Q: The target is a hemerythrin domain-containing protein from Myxococcota, possibly just one domain of it: MKRDPRLRGLSGDHHRALVLARSLRRRLDTGEELEPLAAEARSAYESELRAHFDVEEELLLPGLRDTDAEPLADRTLREHAAMAADLDAANDGERDALRRFAILLGEHVRFEESQLFPACERLLPDGTLEEAAMRRPKRSGTAD

The starting design is a 64-residue minibinder: QYPHLTQDQIELAEEMVRDLGADIAMQMAENYYADPEFQTPAGRRAKRDFMRLLRQLRREREAQ

Modelled complex:
């Protein structure tokens, strides 16, 4: 199965998120200090993940309401909120919260790629998908 | 066999193919390696090896 081209920017964000999730888990397992790791996770969240989640919540999830995919939209919202809460707790000094964040981030990406995005491709209008592509385009080789 | 990949990258590719399928994994990786930081000789070698690994994993799944 191939990903709809209009979702490839969001899928590219997902690869970066998987890299982050694995890096955090490995570095926590090797005993690296929490504060710098949690700051890296916060930076990635503020610079990349929040905008990614905003596109999903503002453009993709509304069109799944009142369809058979409504439970997928509900799960997406719950997991976005849980990741934000775990990251907050990690920034407040809870090491196990950063591990929960990393595990959930990886699981969330797999859920979106295997379940949410196929439902979006099946159910959302072309105009909605085109708008999502404009908000989160595939990255180019240009700086910034 | 993949000299420009770390063990973490090899394991990530295996997980991506297992969990998402090779076609989606390859599309995600194409977008990732388009980032400016990979537009170097080392980045191109890493991309080549990563994509080669994904294609090998696809062949192995199709052979079952």
């Amino acid at each position: 199965m191939k990903r709809d081209p209009r979702l490839r920017g969001l899928s590219g964000d997902h690869h970066r998120a998987l890299v982050l999730a694995r890096s955090l888990r490995r570095r926590l397992d090797t005993g690296e200090e929490l504060e710098p790791l949690a700051a890296e996770a916060r930076s990635a969240y503020e610079s990349e993940l929040r905008a990614h989640f905003d596109v999903e919540e503002e453009l993709l999830l509304p069109g799944l309401r009142d369809t058979d995919a409504e439970p997928l939209a509900d799960r997406t919202l719950r997991e976005h909120a849980a990741m934000a809460a775990d990251l907050d707790a990690a920034n407040d000094g809870e090491r196990d919260a950063l591990r929960r964040f990393a595990i959930l981030l990886g699981e969330h990406v797999r859920f979106e790629e295997s379940q949410l995005f196929p439902a979006c491709e099946r159910l959302l209008p072309d105009g909605t998908l085109e708008e999502a592509a404009m908000r989160r385009p595939k990255r180019s080789g240009t700086a910034d | 066999q993949y000299p420009h990949l770390t063990q973490d990258q090899i394991e990530l590719a295996e997980e991506m193919v297992r969990d998402l399928g090779a076609d989606i994994a390859m599309q995600m990786a194409e977008n990732y390696y388009a980032d400016p930081e990979f537009q170097t000789p080392a980045g191109r070698r890493a991309k080549r090896d990563f994509m080669r690994l994904l294609r090998q994993l696809r062949r192995e799944r199709e052979a079952q």

Where do they meet?

A: On a helical, arginine-rich face of the target and its neighboring loops. The binder's first helix lies along target Leu18, Arg22, Arg26 and Arg110. Its second covers target His15 and reaches the loops around target Arg3 and Arg139. Every structure here, and every gain, loss or tie, is computed rather than measured.

Q: Quick check on Met16Leu with Leu20Phe in the binder: predicted gain, loss or wash?

A: Loss. Phe20 adds target Leu18, Val109 and Glu113 to the old contact with Arg110. But Leu16 only grazes target His15 and Leu18, where methionine rested, perhaps because it lacks the reach. The starting design remains the incumbent, the best so far.

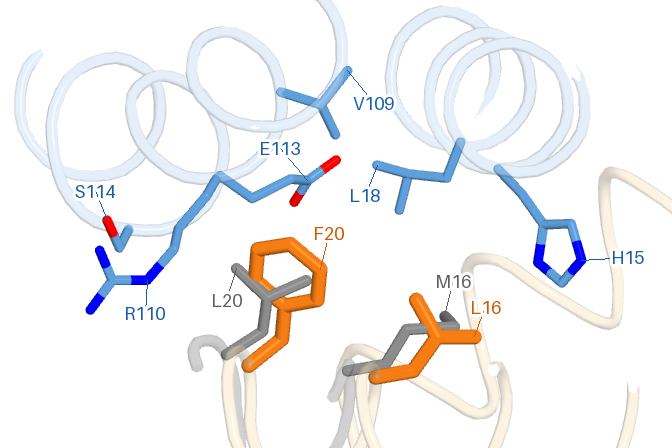
Leu20Phe and Met16Leu near target His15, Leu18 and Arg110, with old side chains gray, new ones orange and target residues blue. In every panel, a dashed line is a polar contact in that particular model; the text goes by what most predictions agree on, which may be fewer bonds.

Q: With Tyr32Leu and Ala34Leu, is the binder predicted to become less sticky?

A: Yes, less sticky. Tyr32 spans target His15, Arg16 and Val19, while leucine keeps only His15, so losing the broad ring may be the cost. Leu34, like alanine, just skims the target's C-terminal loop.

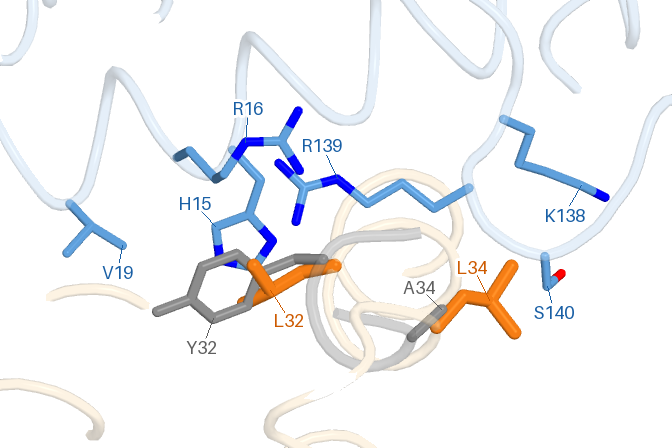
Tyr32Leu and Ala34Leu near target His15, Arg16, Val19 and Ser140.

Q: Is predicted binding gained or reduced with Ala34Leu and Phe50Met?

A: Reduced. Binder Phe50 leans against target His15, whereas methionine finds no lasting contact. Leu34 again adds little, though it could share the blame.

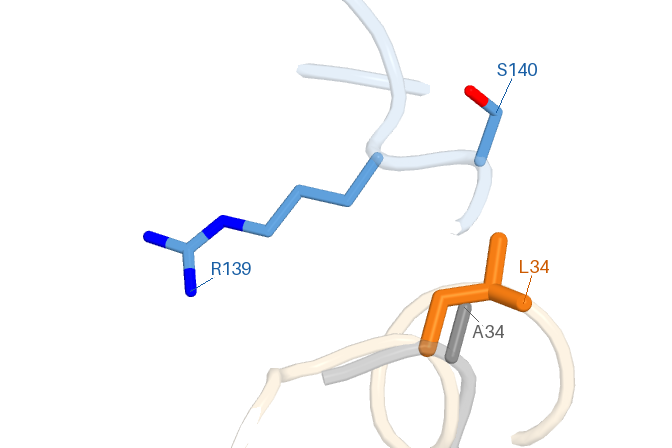
Ala34Leu beside target Arg139 and Ser140.

Q: True or false: relative to the incumbent, Glu14Arg with Leu20Phe is expected to favor binding.

A: True, and this variant becomes the incumbent. The Phe20 ring covers target Leu18 and Glu113 as well as Arg110. Neither side chain at binder position 14 holds onto the target, so the ring is the more visible explanation, though it isn't isolated. Its earlier loss may reflect the accompanying Met16Leu.

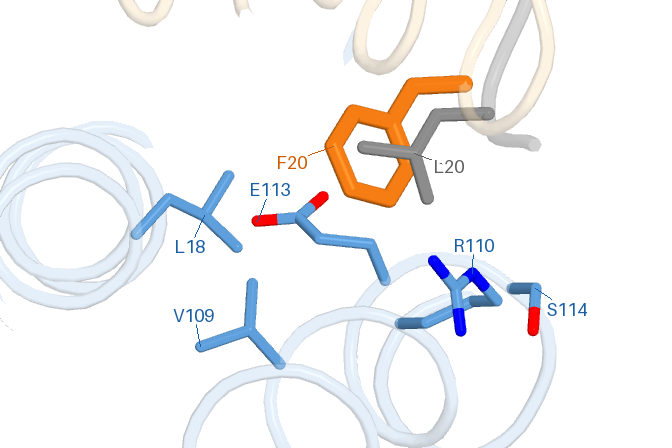
Leu20Phe among target Leu18, Arg110 and Glu113.

Q: Ala29Ser with Asn31Tyr: a computed gain, loss or wash?

A: Gain, and both changes carry forward. Ser29 hydrogen-bonds to target His15, which alanine only brushed. Tyr31 gives up asparagine's bond to the target Arg139 backbone, but bonds to Asp13 and extends over Gly9 and Lys138. Either change could be responsible.

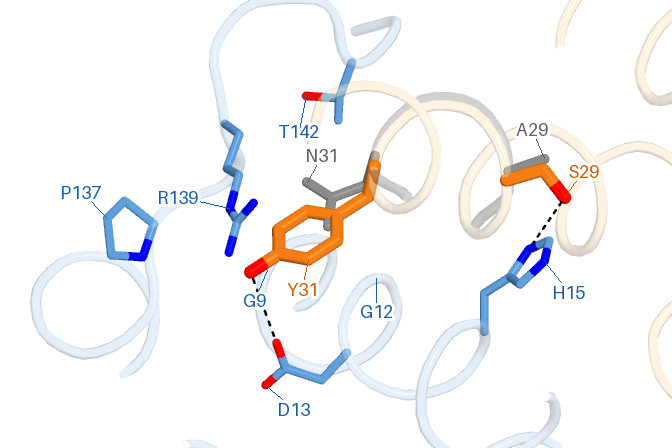
Asn31Tyr and Ala29Ser near target Gly9, Asp13, His15 and Arg139.

Q: Do Gln27His and Phe50Trp make the modelled binder less sticky?

A: No, about equally sticky, so the incumbent stays. His27 trades a hydrogen bond to the target Arg3 backbone for contact with Arg3 and Arg8. Trp50 keeps an aromatic ring against target His15.

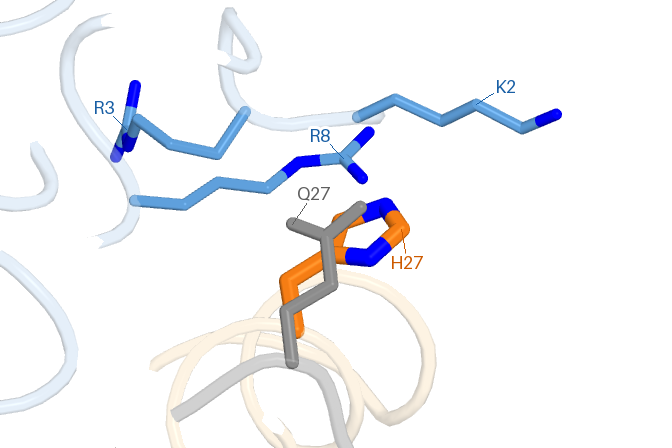
Gln27His beside target Lys2, Arg3 and Arg8.

Q: With Met16Thr and Phe20Trp, is computed binding gained or reduced?

A: Reduced. Trp20 reaches further, touching target Val109 and hydrogen-bonding to Ser114, but the short Thr16 loses target His15. Both replacements of Met16 occur in losing variants, suggesting that its long, flexible side chain matters.

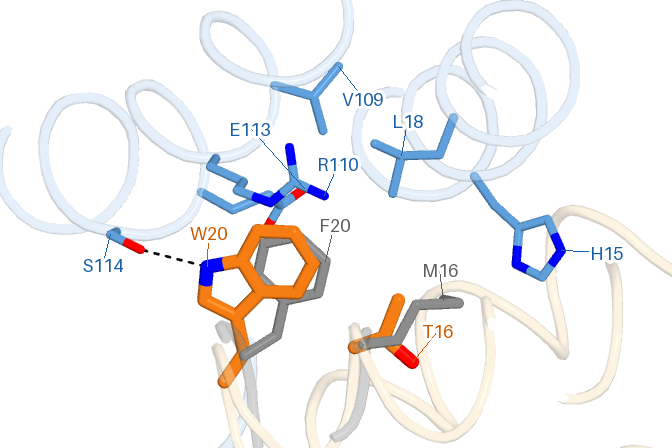
Phe20Trp and Met16Thr near target His15, Leu18, Val109 and Ser114.

Q: True or false: the predictions favor Glu11Leu with Tyr31Glu over the incumbent.

A: True, making this the new incumbent. Glu31 loses tyrosine's bond to target Asp13, but hydrogen-bonds to the Arg139 and Ser140 backbone and the Ser140 side chain. An acid plausibly suits that basic loop. Leu11 gives up a salt bridge to target Arg22, so that bridge seems dispensable.

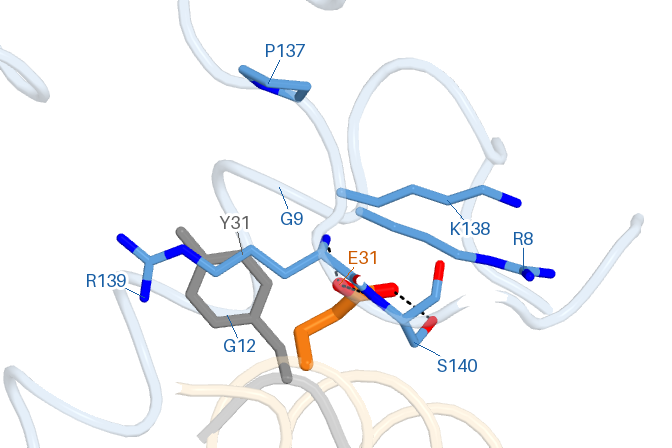
Tyr31Glu beside target Arg8, Lys138, Arg139 and Ser140.

Q: Gain, loss or wash in the predictions for Gln27Met with Glu31Ser?

A: Wash, so neither is kept. Met27 lies against target Arg3, Arg8 and Ser11 without glutamine's hydrogen bond. Ser31 leaves the C-terminal loop and bonds to the target Arg8 backbone, which may compensate.

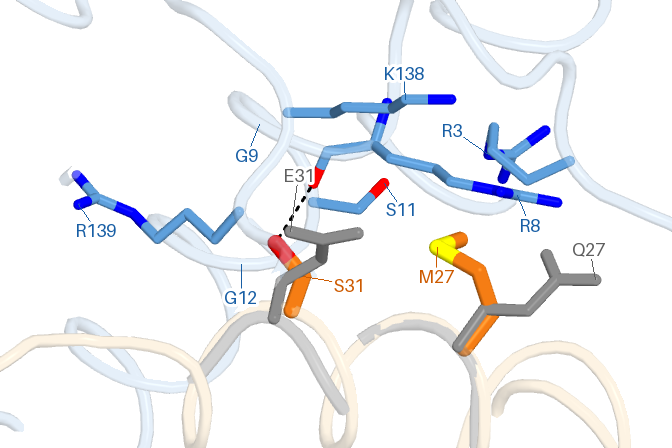
Glu31Ser and Gln27Met near target Arg3, Arg8, Ser11 and Arg139.

Q: Should we expect a less sticky binder from Leu11Val and Ser29Lys?

A: Yes, far less sticky in the predictions. Val11, like leucine, scarcely meets target Arg22. Lys29 still hydrogen-bonds to target His15 but also presses against it, and binder Phe50 loses its contact there. A long, positive side chain probably crowds this spot.

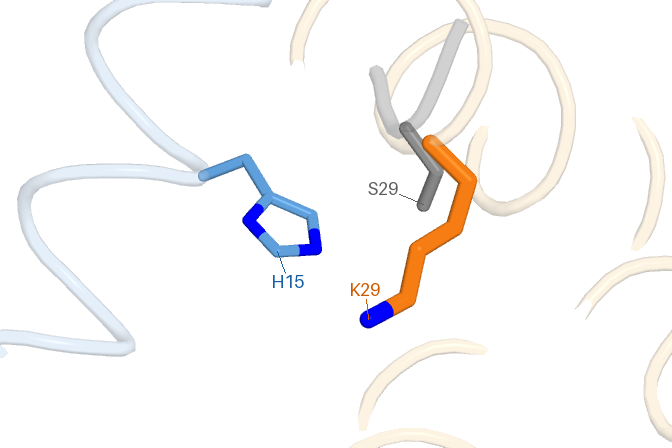
Ser29Lys beside target His15.

Q: Is modelled binding gained or reduced with Leu11Gln and Gln27His?

A: Neither; it is essentially unchanged. Gln11 stays at the fringe of target Arg22. His27 again drops the bond to the target Arg3 backbone while nestling among Lys2, Arg3 and Arg8.

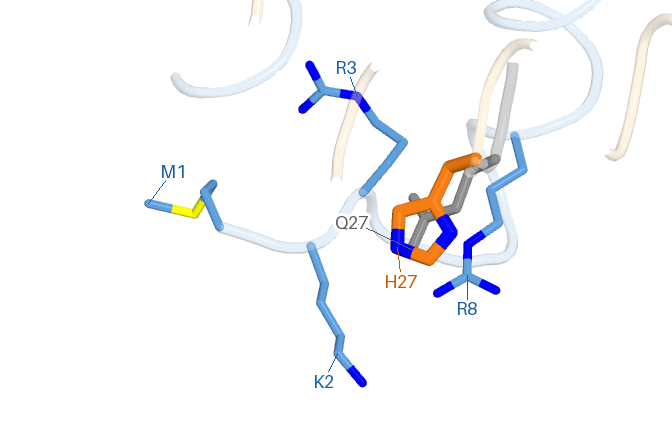
Gln27His near target Met1, Lys2, Arg3 and Arg8.

Q: True or false: Leu12Ile with Phe20Leu would improve predicted binding.

A: False; it would be about the same. Leu20 loses target Leu18, while Ile12 adds Val19 to its contacts with Leu18 and Arg22. These shifts may offset each other, and Phe20 is evidently not essential in this combination.

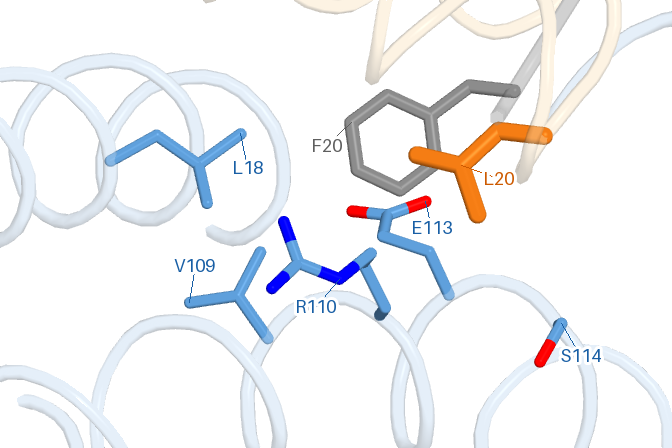
Phe20Leu among target Leu18, Arg110 and Glu113.

Q: For Leu11Trp with Phe38Trp, is the forecast a gain, loss or wash?

A: Wash. Trp11 settles against target Arg22, which leucine hardly reached, and Trp38 loses phenylalanine's faint contact with target Arg16. Both positions look peripheral.

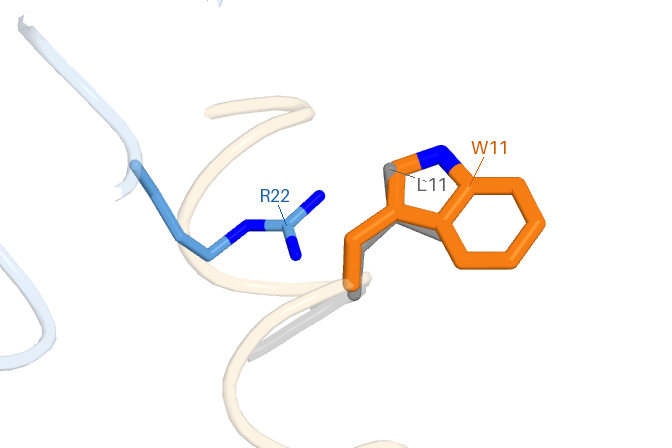
Leu11Trp beside target Arg22.

Q: Do Phe20Val and Met28Tyr lower the predicted stickiness?

A: Yes, by a large margin. Val20 loses target Leu18 and Arg110, keeping only Glu113. Tyr28 meets the same target residues as methionine: Ser11, His14, His15 and Glu113. Valine may be too small, or the rigid ring may fit poorly; the pair cannot separate these.

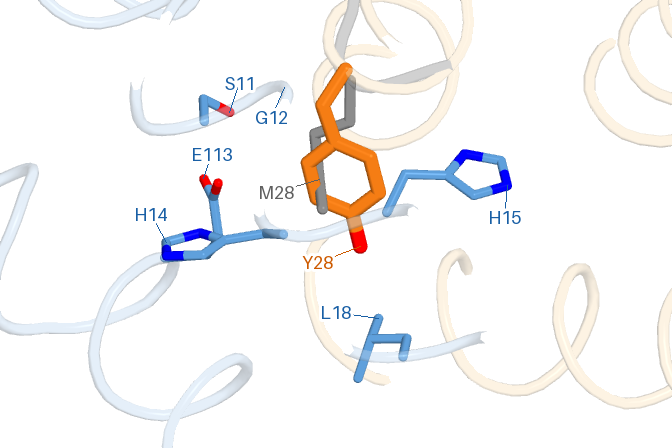
Met28Tyr among target Ser11, His14, His15 and Glu113.

Q: Asp8Glu with Asp35Arg: is expected binding gained or reduced?

A: Neither. Glu8 moves its salt bridge from target Arg26 to Arg22. Arg35 puts positive charge beside target Arg16 and Arg139, aspartate's former partners, but also forms a bridge to target Glu48, which may offset the repulsion.

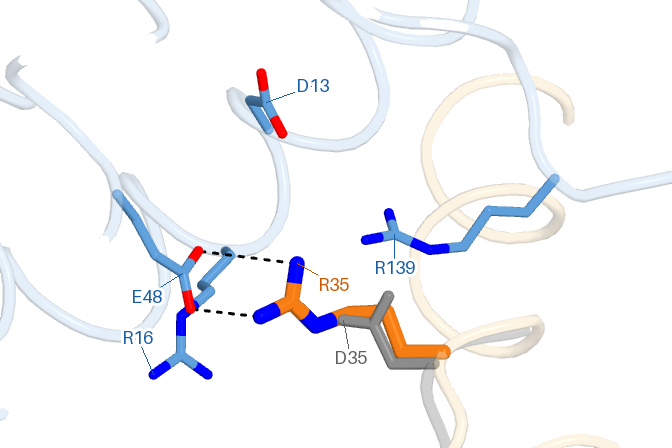
Asp35Arg near target Arg16, Glu48 and Arg139.

Q: True or false: Glu30Thr with Asp35Glu is computed to favor binding.

A: False; it makes little difference. Thr30 loses only a glancing contact with target Ser140. Glu35 exchanges bridges to target Arg16 and Arg139 for one to Arg136, and sits near the like-charged Asp13. This binder loop seems able to find alternative partners.

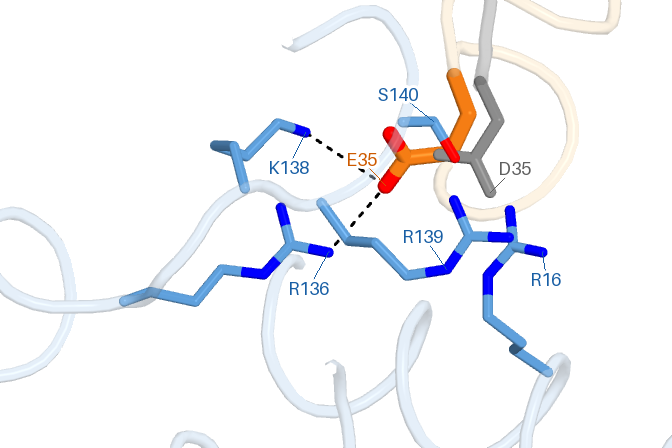
Asp35Glu near target Arg16, Arg136 and Arg139.

Q: And Tyr32Leu with Ala34Ser: predicted gain, loss or wash?

A: A large loss. Leu32 keeps target His15 and Arg16 but misses Val19. Ala34 rests against target Arg139 and Ser140 in the incumbent, and serine loses that hold. Both variants with Leu32 fare worse, though both also replace Ala34.

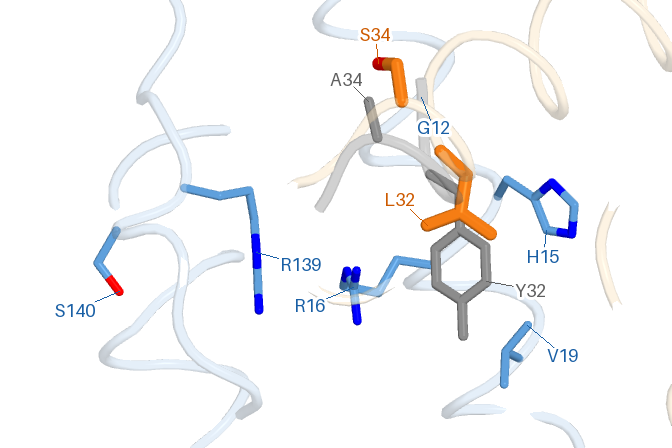
Tyr32Leu and Ala34Ser near target His15, Val19, Arg139 and Ser140.

Q: With Leu12Phe and Glu37Asp, does the binder model as less sticky?

A: No, about as sticky. Phe12 adds target His15 and Val19, and Asp37 shifts a salt bridge from target Arg16 to Arg139. Binder Glu31 meanwhile loses some of its hold on the target's C-terminal loop, so broader coverage need not mean a net gain.

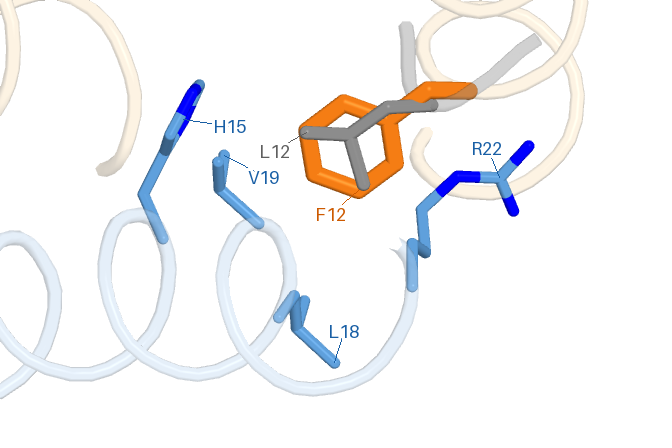
Leu12Phe among target His15, Leu18, Val19 and Arg22.

Q: Is predicted binding gained or reduced with Asp23Ser and Glu30Gln?

A: Neither. Ser23 preserves aspartate's hydrogen bond to the target Met1 backbone, which apparently needs no charge. Gln30 loses only the faint contact with target Ser140.

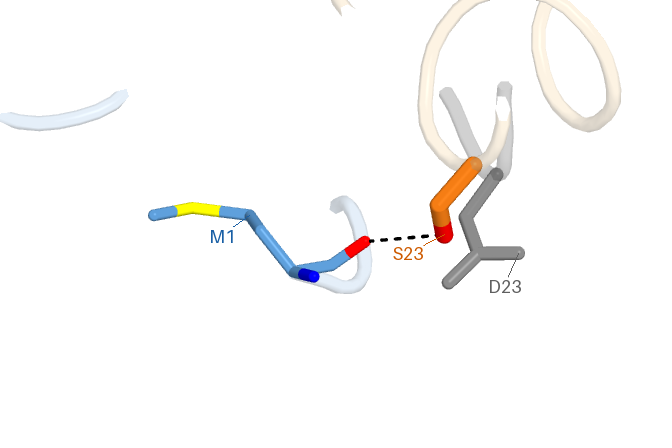
Asp23Ser beside target Met1.

Q: Which design comes out best overall?

A: The incumbent carrying Glu11Leu, Glu14Arg, Leu20Phe, Ala29Ser and Asn31Glu, the last by way of tyrosine. Its predicted binding is far better than the starting design's, and its interface is modelled with confidence. Its sequence is: QYPHLTQDQILLAREMVRDFGADIAMQMSEEYYADPEFQTPAGRRAKRDFMRLLRQLRREREAQ

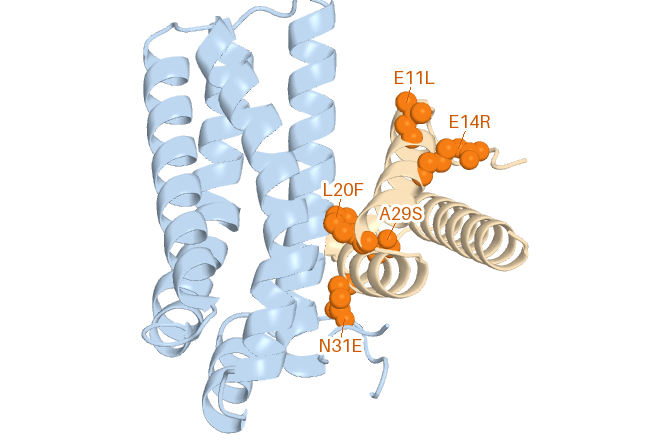
The final complex, with the target pale blue, the binder pale orange and side chains that differ from the start as orange spheres.

Q: What does this target want from a binder?

A: The predictions favor close cover of target His15 and Leu18, although every change comes paired, so individual roles are inferred. On the binder, that means flexible methionines at 16 and 28, tyrosine at 32, an aromatic ring at 50, and a small hydrogen-bonding serine at 29. Position 12 accepts several hydrophobic side chains. Position 20 favors phenylalanine against target Leu18, Arg110 and Glu113, with leucine tolerated alongside Ile12.

Around this center, the predictions favor alanine at binder position 34 and a hydrogen-bonding side chain at 31, such as glutamate. Binder acids at 8, 15, 19, 35 and 37 pair with target arginines, though those at 8, 35 and 37 can switch partners with little predicted effect. Binder positions 11, 23, 27 and 30 look forgiving.

The changes to avoid are those seen in variants with weaker predicted binding: shortening Met16, removing the ring at 32 or 50, replacing Ala34, putting lysine at 29, and combining valine at 20 with tyrosine at 28.